The surface that this binder covers is a mixed one: greasy side chains and an aromatic ring lie beside a strongly charged stretch rich in arginine, with exposed backbone between them. It belongs to diflavin flavoprotein A 1 from Planctomycetota, and the sequence used may be only one domain of the protein. The binder is a nanobody, a single antibody domain that reaches its target mainly through three loops, CDR1, CDR2 and CDR3. All the structures described here, and every effect on binding, were computed by a structure prediction model; none was measured in a laboratory.

Target sequence: MSDGNGTFRDAIAAVLGRTPSGLYILVAGDGDGEQTGMLASWVQQASFDPPAVTVAVNKSRYLNDWLGKSPQVVLNLLGESQKQFLGHFGRGFEPGEAAFDGIATTQATNGLPALTDALGYLEGNVTGQVDAGDHMVYVVEITAAGHGEALSSERPWVHIRKNGFSY

Starting binder sequence: QVQLQESGGGLVQAGGSLRLSCAASAAIDEFFAMGWYRQAPGKERAAAAAAVGDDYTYAADSVKGRFTISRDNAKNTVYLQMNSLKPEDTAVYYCAARHSFDFPYRYWGQGTQVTVSS

Co-folded model of the target and the binder:
């Protein structure tokens, strides 16, 4: 029998790393005028009626506190050509930093910014959550959507990793 | 158990240059992001520059055009080239790294002092 935990985690990491996901920009506010955006690769459709997705957010992110105060979100679906959003939102923002400087946005019906260059966006409200360990998994009921110009013509970003214990 | 060690700080005249180094105890090509934060006297620690993903670099507005981040994967080292230094750049500079989209950064160095005199 092998080295136990190390070999076990390596085997899991390889399979999870090849499990594809989409790539989104999750936008949320603190309920008091601050707004931010973060990369989110763990967004999955969860229900047709009501339309709903799950979104996993690392517990270390302050966004968890914000979602507890203000449940509205926007999820912006990224296409294959949009590497600029990976870098911009991937750098991370502290509370109070201007996360949307230099980014073309429109105001979603729920008042949050949506990215005009995304393939499309979904507006929703967090209606439940599940503690998955180091991530909180939110259930988001979808209430509206907007279409980007390239929604049906550009392929969505497919995110694959070498190691499933990292993004 | 990633350890980050900064070096290259010191005293420099305004208008001068310094290159900071951050040596990592692990392969740096496995980090999603590595960057430099600085904390000036009486201020909060703030991002100065970062390398994110494969190709993206970020520099704060106050240092844009003057500071450049780069990597040497063979040496497991990240550099911050600081040109046209100003007294306002006086700060403790910290190297930081993370494996993933996670924020805030997980790994931090102990910091190196940069002092820019007029």
């Amino acid at each position: 029998m092998s080295d136990g935990n190390g070999t076990f985690r390596d085997a899991i990491a390889a399979v999870l790393g090849r499990t594809p996901s989409g790539l989104y920009i999750l936008v949320a506010g603190d309920g008091d005028g601050e707004q931010t955006g973060m990369l989110a690769s763990w967004v999955q459709q969860a229900s047709f009626d009501p339309p709903a997705v799950t979104v996993a957010v690392n517990k270390s992110r302050y966004l968890n506190d914000w979602l507890g105060k203000s449940p509205q979100v926007v999820l912006n679906l990224l296409g294959e050509s949009q590497k600029q959003f990976l870098g911009h939102f991937g750098r991370g923002f502290e509370p109070g930093e201007a996360a949307f400087d230099g980014i073309a946005t429109t105001q979603a019906t729920n008042g949050l910014p949506a990215l005009t260059d995304a393939l499309g966006y979904l507006e929703g409200n967090v209606t439940g959550q599940v503690d998955a360990g180091d991530h909180m998994v939110y259930v988001v009921e979808i209430t509206a959507a907007g279409h980007g110009e390239a929604l049906s013509s550009e392929r969505p970003w497919v995110h694959i990793r070498k190691n499933g214990f990292s993004y | 158990q990633v350890q980050l060690q900064e070096s290259g700080g010191g005293l420099v005249q305004a208008g001068g240059s310094l290159r900071l180094s951050c040596a990592a105890s692990a392969a740096i090509d496995e980090f999603f992001a590595m960057g430099w934060y600085r904390q000036a006297p009486g201020k909060e620690r703030a991002a100065a520059a970062a390398a994110v993903g494969d190709d993206y670099t970020y520099a704060a507005d106050s240092v844009k055009g003057r500071f450049t981040i780069s990597r040497d994967n063979a040496k497991n080292t990240v550099y911050l080239q600081m040109n046209s230094l100003k007294p306002e750049d006086t700060a403790v500079y910290y190297c930081a790294a993370r494996h993933s989209f996670d924020f805030p950064y997980r790994y931090w160095g102990q910091g190196t002092q940069v002092t820019v005199s007029s």

Residues are numbered sequentially along each chain, not by an antibody scheme. In the starting model, CDR3 did most of the work. Binder Arg98 hydrogen-bonded to the backbone of target Gly90 and Arg91, binder Phe101 sat among target Leu23, Leu39, Leu86, His159 and Tyr167, and binder Asp102 bonded to target Asn58 and Tyr167. CDR1 added Phe32, against target Leu39, Leu86 and Gly90. CDR2 added Val52, Tyr56 and Tyr58, near target Gly87, His88, Gly90 and Arg91. This design was the first baseline.

The first step changed one CDR3 residue. For binding to the target, F103E was predicted to be beneficial, and it became the baseline. Phe103 had lain against target Arg61, Gly92, Phe93 and Glu94, with a backbone hydrogen bond to Arg61. Glu103 made only slight contact with Asn58, Ser60 and Arg61, so its own contacts do not explain the gain. Nearby, however, binder Asp102 gained a hydrogen bond to target His135, and binder Tyr105 gained one to the backbone of Arg91. Perhaps removing the bulky ring let these neighbors settle better.

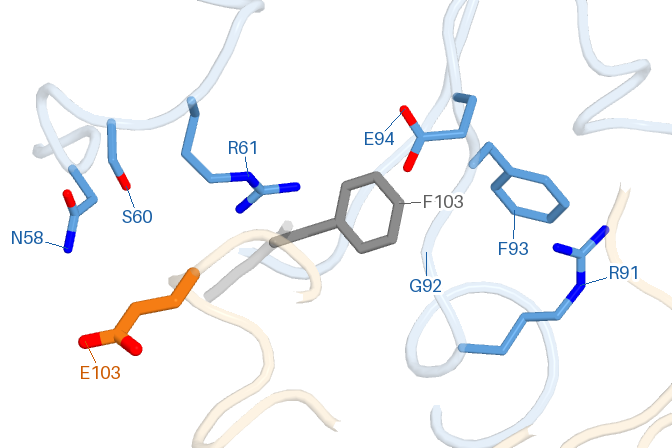
Close-up of F103E, with the old side chain in gray, the new one in orange and target residues, including Arg61, Phe93 and Glu94, in blue. Only one of the repeated predictions is pictured each time, with dashes for its possible hydrogen bonds; a bond that most other predictions lack is treated as absent in the text.

The next step combined four changes. F32W + F101Y + P104D + Y105K in the binder was expected to raise affinity for the target, and the set was carried forward. Trp32 kept its contact with target Leu39 and Gly90 and added a side-chain hydrogen bond to the Gly90 backbone. Tyr101 stayed against Leu39, Ser41 and Tyr167 and gained hydrogen bonds to Ser41 and His159. Asp104 formed a salt bridge with Arg61, where Pro104 had only touched Ser60. Lys105, by contrast, lost Tyr105's contacts with Arg91. Added polar and charged bonding is a plausible reason for the gain, but the step cannot divide the credit.

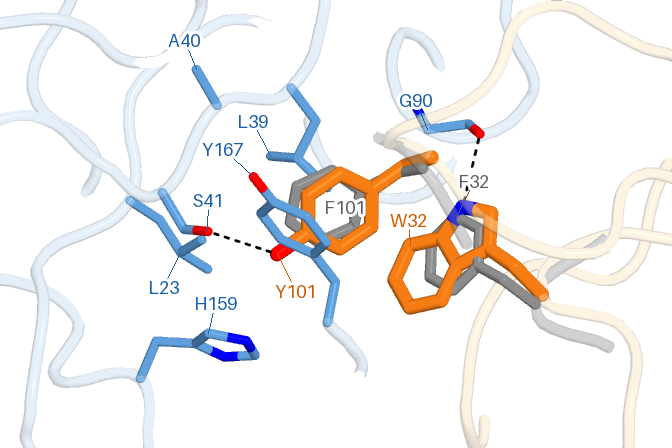
Close-up of F32W and F101Y, with target Leu39, Ser41, Gly90, His159 and Tyr167 among the residues drawn.

Then came Y58S + R98Q + E103Q. Where these changes were made, the binder's modelled affinity slipped a long way, and the baseline stayed put. In the baseline, Tyr58 lay against target His88 and Arg91, Arg98 held the backbone of Gly90 and Arg91, and Glu103 made slight contact with Asn58 and Arg61. The model could not place the changed binder reliably, so there are no new contacts to interpret. Losing Arg98's charge and Tyr58's ring together may have cost too much, though the step does not separate them.

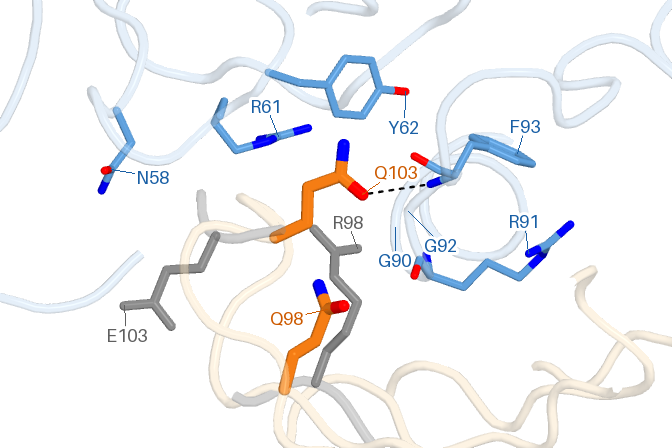
Close-up of R98Q and E103Q, with target Arg61, Gly90 and Arg91 among the residues drawn.

The following step was Y56K + D102E + D104Q. Owing to these changes, the complex was predicted to weaken greatly, and the baseline was kept. Tyr56 had covered target Lys83, Leu86 and Trp157; Lys56 kept only Lys83, another positive charge. Glu102 gave up Asn58 and His135 and bonded to Ser41 instead. Gln104 still bonded to Arg61 but, being uncharged, could not form the salt bridge. Any of these losses could have contributed.

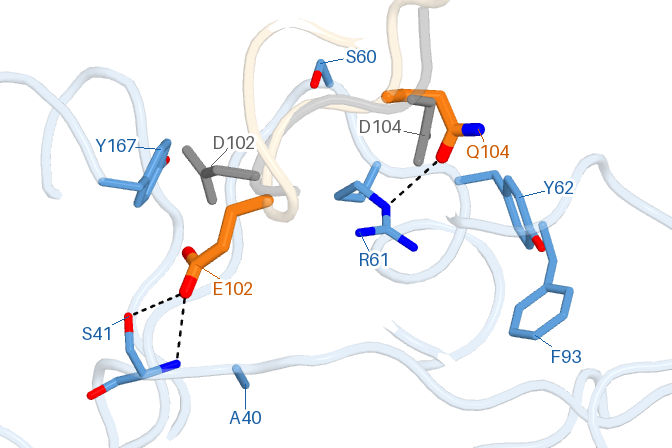
Close-up of D102E and D104Q, with target Ser41, Ser60, Arg61, Tyr62 and Tyr167 among the residues drawn.

Next, Y56N + D104S + R106N was tried. Per the model, this combination probably lowered affinity for the target, and it was not adopted. Asn56 bonded to target Lys83 and touched Leu86 but lost Trp157. Ser104 had no lasting contact, so the salt bridge to Arg61 was gone. Arg106 had bonded to the backbone of Arg91 and Gly92 and paired with Glu94, whereas Asn106 only grazed Glu94. The likeliest reason is the loss of two charge pairs, but the step changed Tyr56 as well.

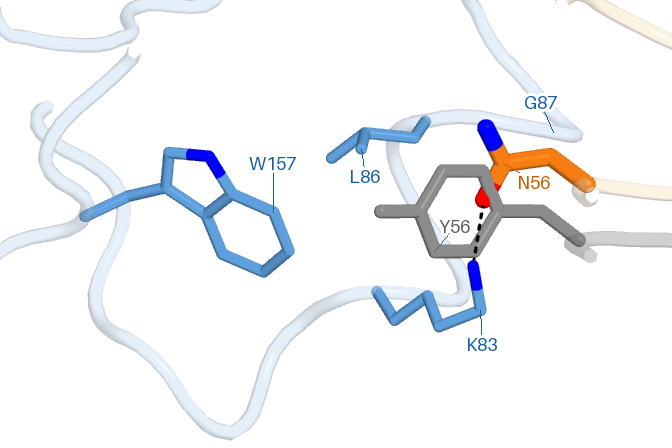
Close-up of Y56N, with target Lys83, Leu86, Gly87 and Trp157 drawn.

A single CDR2 change followed, T57H. After it, the binder was expected to show parity with the baseline, which was left unchanged. Thr57 had only brushed target Gly87, and His57 did the same. A side chain at the edge of the interface probably has little to lose or gain.

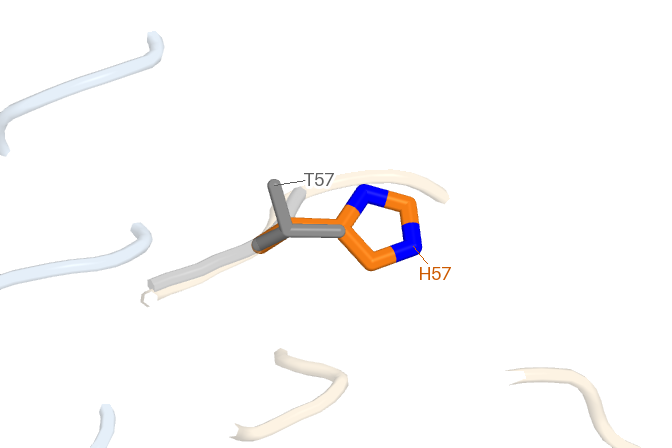
Close-up of T57H, where no target residue is close enough to be drawn.

The next step joined Y58W + S100T + Y101R + R106S. For binding to the target, the set was predicted to be very harmful, and the baseline stood. Trp58 kept target His88 and Arg91 and even added Gly87, while Thr100 rested on Tyr167 more fully than Ser100 had. Arg101, however, left Leu39, Ser41 and His159 for the backbone of Phe165 and for Ser166. Ser106 bonded to Glu94 but had no charge to pair with it. The losses at 101 and 106 seem likelier causes than the contacts gained at 58 and 100, though none was tested alone here.

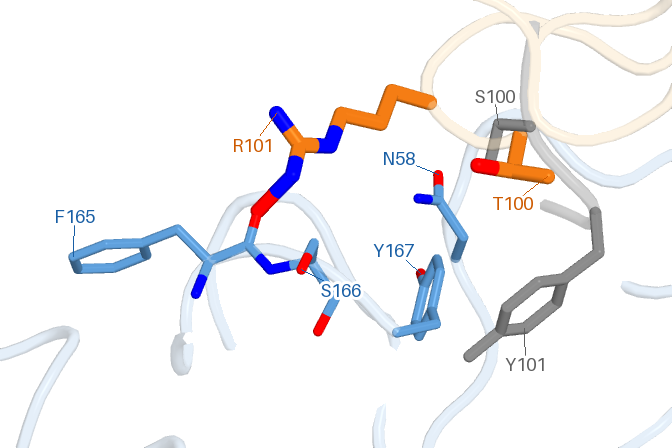
Close-up of Y101R and S100T, with the old binder laid onto the new pose and target Asn58, Phe165, Ser166 and Tyr167 drawn.

Position 101 was then changed by itself. Y101Q in the binder was expected to lower affinity for the target, so Tyr101 remained. The tyrosine had contacted target Leu39, Ser41 and Tyr167 and bonded to Ser41, His159 and Arg61. Gln101 merely grazed Ser60, and binder Trp32 also lost its contacts with Leu39 and Gly90. Glutamine is polar but has no aromatic ring, which may be why it could not fill the same place.

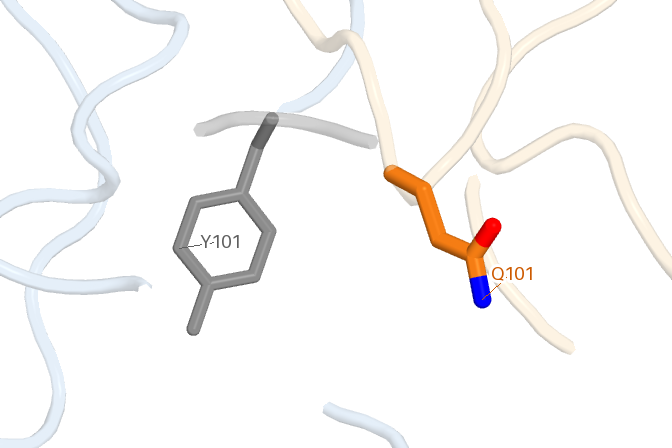
Close-up of Y101Q, with the old binder laid onto the new pose and no target residue close enough to be drawn.

The following set was Y56L + D104T + R106G. Where it was made, the binder's modelled affinity slipped severely, and the baseline was retained. The changes removed the ring facing target Lys83, Leu86 and Trp157, the acid paired with Arg61 and the base paired with Glu94. With no reliable placement predicted, the new contacts cannot be read. Loss of both charges is a reasonable suspicion, but no more than that.

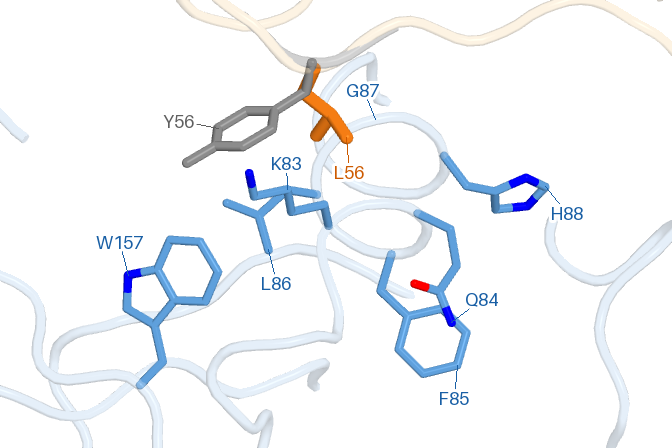
Close-up of Y56L, with the variant laid onto the earlier design's pose and target Lys83, Leu86, His88 and Trp157 among the residues drawn.

Next came M34V + R98K + K105Y. Owing to these changes, the complex was predicted to weaken, and they were set aside. Lys98 kept the hydrogen bonds to the backbone of target Gly90 and Arg91 but lost Arg98's broader contact with Arg91. Tyr105 recovered a bond to the Arg91 backbone, and residue 34 touched nothing on the target before or after. Lysine's narrower end group may be a poorer fit than arginine's, though the step does not isolate it.

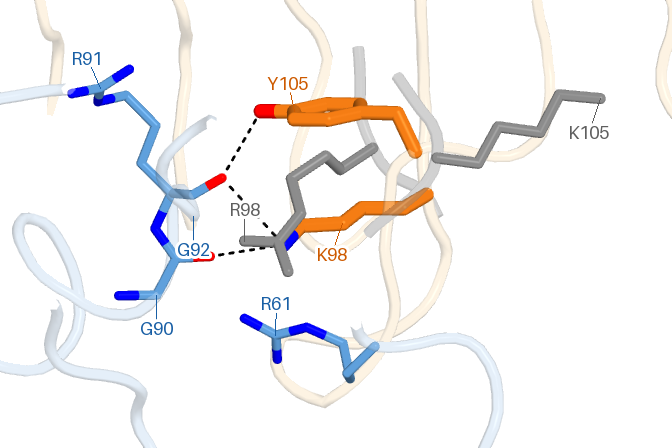
Close-up of R98K and K105Y, with target Arg61, Gly90, Arg91 and Gly92 drawn.

The step after that was Y56N + Y101V + D104E. Per the model, the combination probably lowered affinity for the target by a large margin, and the baseline did not move. Asn56 kept target Lys83 and Leu86 but not Trp157. Val101 kept its backbone bond to Arg61 and its contact with Tyr167, yet lost Leu39, Ser41 and His159. Glu104 still lay against Arg61 and Tyr62, but without the salt bridge. Valine is smaller than tyrosine and cannot hydrogen-bond through its side chain, which may account for part of the loss.

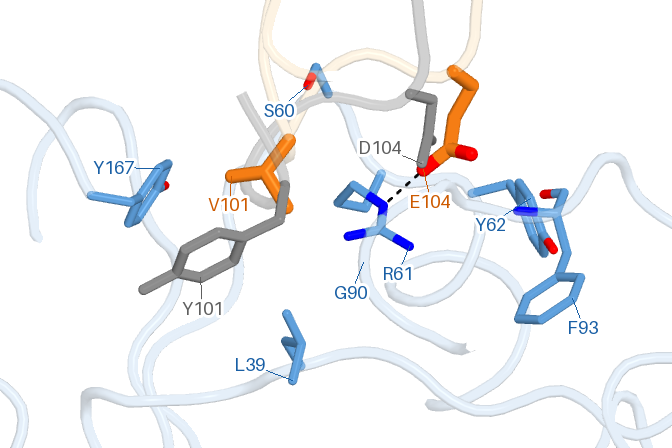
Close-up of Y101V and D104E, with target Leu39, Arg61, Tyr62 and Tyr167 among the residues drawn.

Another step set D55G + Y101D + E103G together. After these changes, the binder was expected to show parity with the baseline, which was kept. Asp101 only skimmed target Ser60, so nearly all of Tyr101's contacts were gone, and binder Trp32 again lost Leu39 and Gly90. Gly103 gained a backbone hydrogen bond to Ser60, and binder Ala33 and Ala50 moved against Arg91. These gains may have offset the losses, but the contacts do not settle it.

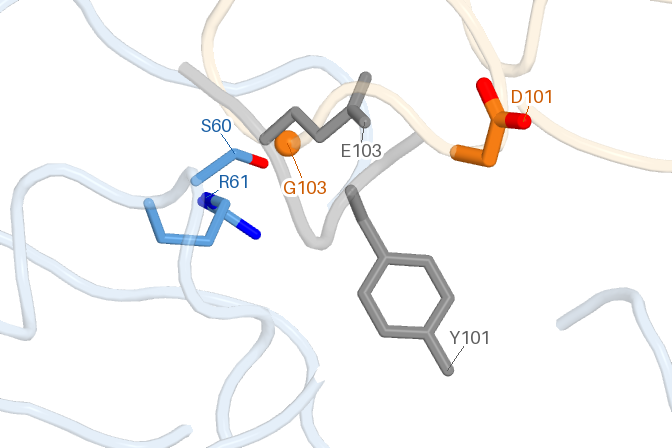
Close-up of Y101D and E103G, with the old binder laid onto the new pose and target Ser60 and Arg61 drawn.

D54E was tested alone. For binding to the target, it was predicted to be inconsequential, and the baseline continued as before. Neither Asp54 nor Glu54 had a steady contact with the target. The change also preserved the negative charge, so a neutral result is unsurprising.

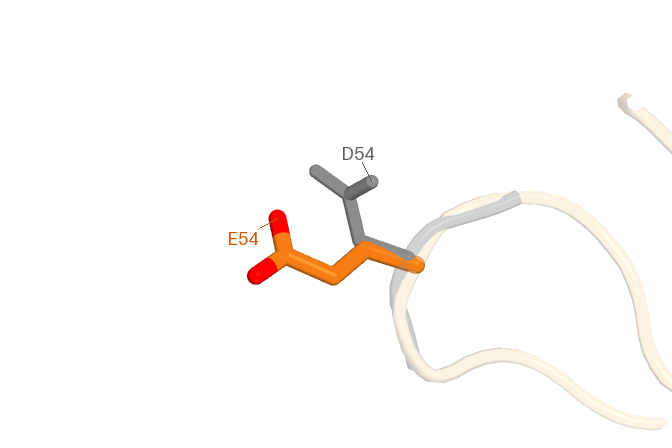
Close-up of D54E, where no target residue is close enough to be drawn.

Then Y56F + T57I + Y101K was tried. The set was expected to lower affinity for the target greatly, and it was dropped. Phe56 kept target Leu86 and Trp157 but lost Lys83, and Ile57 brushed Gly87 much as Thr57 had. Lys101 made only faint contact with Asn58 and Ser60. Nearby, binder Arg98 lost its contact with Arg91, and binder Asp102 lost its bond to Asn58. Replacing an aromatic ring at 101 with a flexible, charged chain is a likely contributor.

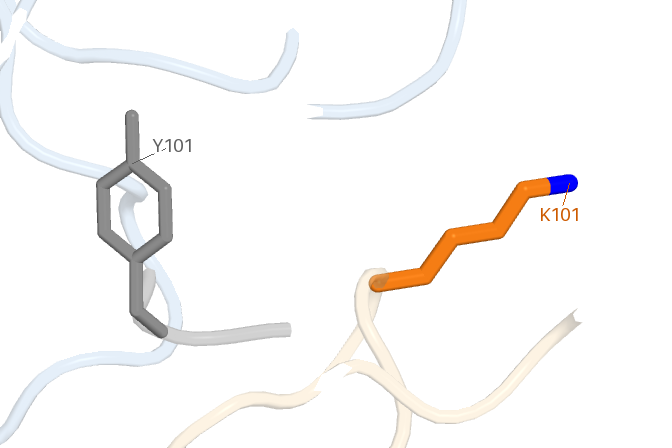
Close-up of Y101K, with the old binder laid onto the new pose and no target residue close enough to be drawn.

The next step was F31L + M34V + H99Y. Where these changes were made, the binder's modelled affinity climbed, and all three entered the baseline. None of the three positions had a steady contact with the target, before or after. The contacts therefore do not explain the gain; an indirect effect on the shape of the loops is possible but was not shown.

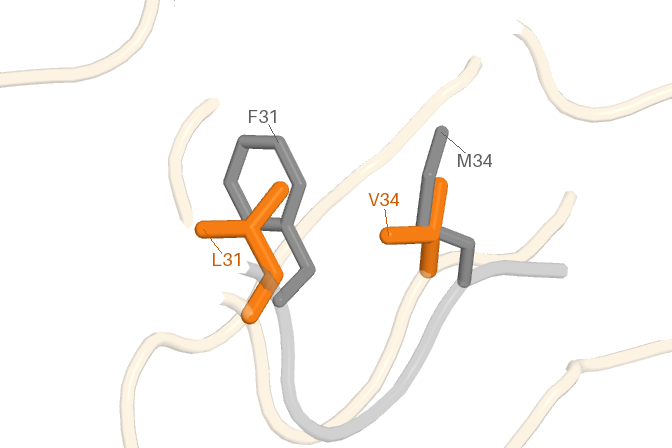
Close-up of F31L and M34V, where no target residue is close enough to be drawn.

On this new baseline, R98A was made alone. Owing to it, the complex was predicted to weaken severely, and Arg98 was kept. The arginine had bonded to the backbone of target Gly90 and Arg91 and lain along Arg91, despite sitting near the positive charge of Arg61. Ala98 reached nothing. Alanine's side chain is too short and too nonpolar to replace those bonds, the most direct explanation available.

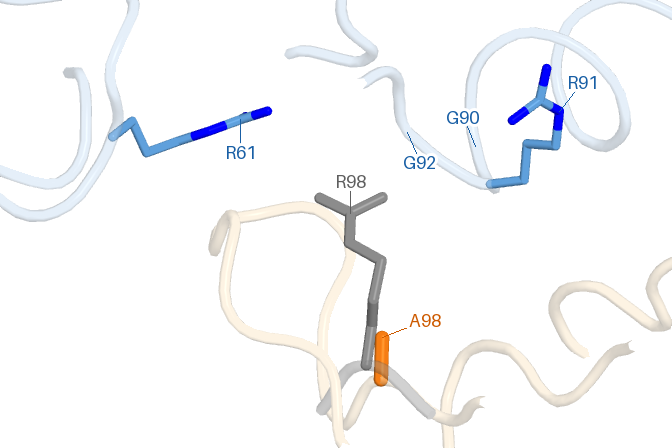
Close-up of R98A, with target Arg61, Gly90, Arg91 and Gly92 drawn.

V52L + S100A + Y101G + D104I came next. Per the model, this set probably lowered affinity for the target by a wide margin, and the baseline held. Val52 had nestled against target Gly87, Gly90 and Arg91, Ser100 had lightly met Tyr167, and Tyr101 and Asp104 had their usual contacts. The binder's new placement was too uncertain to interpret. Glycine has no side chain to replace tyrosine's, and isoleucine cannot pair with Arg61, so either may have contributed.

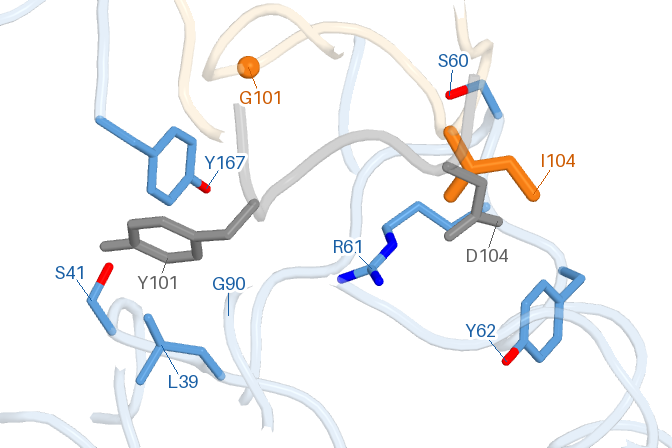
Close-up of Y101G and D104I, with the variant laid onto the earlier design's pose and target Leu39, Ser41, Arg61, Tyr62 and Tyr167 among the residues drawn.

The last step was V52S + R98Y + D102E. After it, the binder was expected to show a heavy loss in affinity relative to the baseline, which was unchanged. Again the model gave no dependable placement. Arg98's positive charge was removed, and Asp102, which had bonded to target Asn58, His135 and Tyr167, was lengthened. Given the result of R98A alone, the loss of Arg98 is a strong suspect, but the other two changes cannot be cleared.

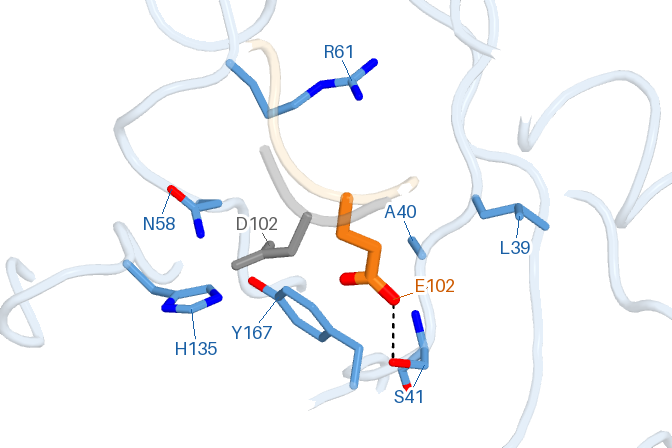
Close-up of D102E, with target Ser41, Asn58, Arg61, His135 and Tyr167 among the residues drawn.

The overall best design was therefore the one carrying F31L + F32W + M34V + H99Y + F101Y + F103E + P104D + Y105K. It was predicted to bind far better than the start, with a confidently modelled interface.

Final binder sequence: QVQLQESGGGLVQAGGSLRLSCAASAAIDELWAVGWYRQAPGKERAAAAAAVGDDYTYAADSVKGRFTISRDNAKNTVYLQMNSLKPEDTAVYYCAARYSYDEDKRYWGQGTQVTVSS

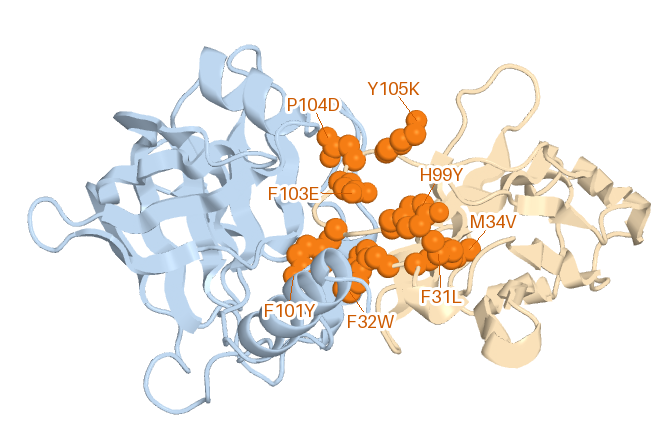
The whole final complex, with the target in pale blue, the binder in pale orange and the side chains that differ from the start shown as orange spheres.

What does this target want from a binder? The predictions favor, first, an arginine at binder position 98, reaching the backbone of target Gly90 and Arg91. Alanine alone was severely damaging there, and lysine, glutamine and tyrosine all appeared in losing sets. They also favor an aromatic residue with a hydroxyl at 101, between target Leu39, Ser41, His159 and Tyr167. Glutamine alone was worse, although aspartate was tolerated in one combination, so the tyrosine may not be indispensable.

Around these two, the evidence comes only from combined changes and is softer. Aspartate at 104 suits target Arg61, and every replacement tried, even glutamate, sat in a losing set. Aspartate at 102 suits Asn58, His135 and Tyr167, and arginine at 106 suits Glu94. In CDR2, tyrosine at 56 covers Lys83, Leu86 and Trp157, tyrosine at 58 meets His88 and Arg91, and a small greasy valine at 52 fits beside Gly87 and Gly90. Tryptophan at 32 arrived in a winning set and contacts Leu39 and Gly90.

The predictions advise against stripping charge from 98, 104 or 106, and against giving up the ring at 56 or 101 without good reason. Position 103 does not need a large greasy residue. Positions 54 and 57 accepted the single changes tried, so they look like safer places to vary. Finally, the gain from 31, 34 and 99 is a reminder that residues away from the interface can matter, even when the contacts cannot say why.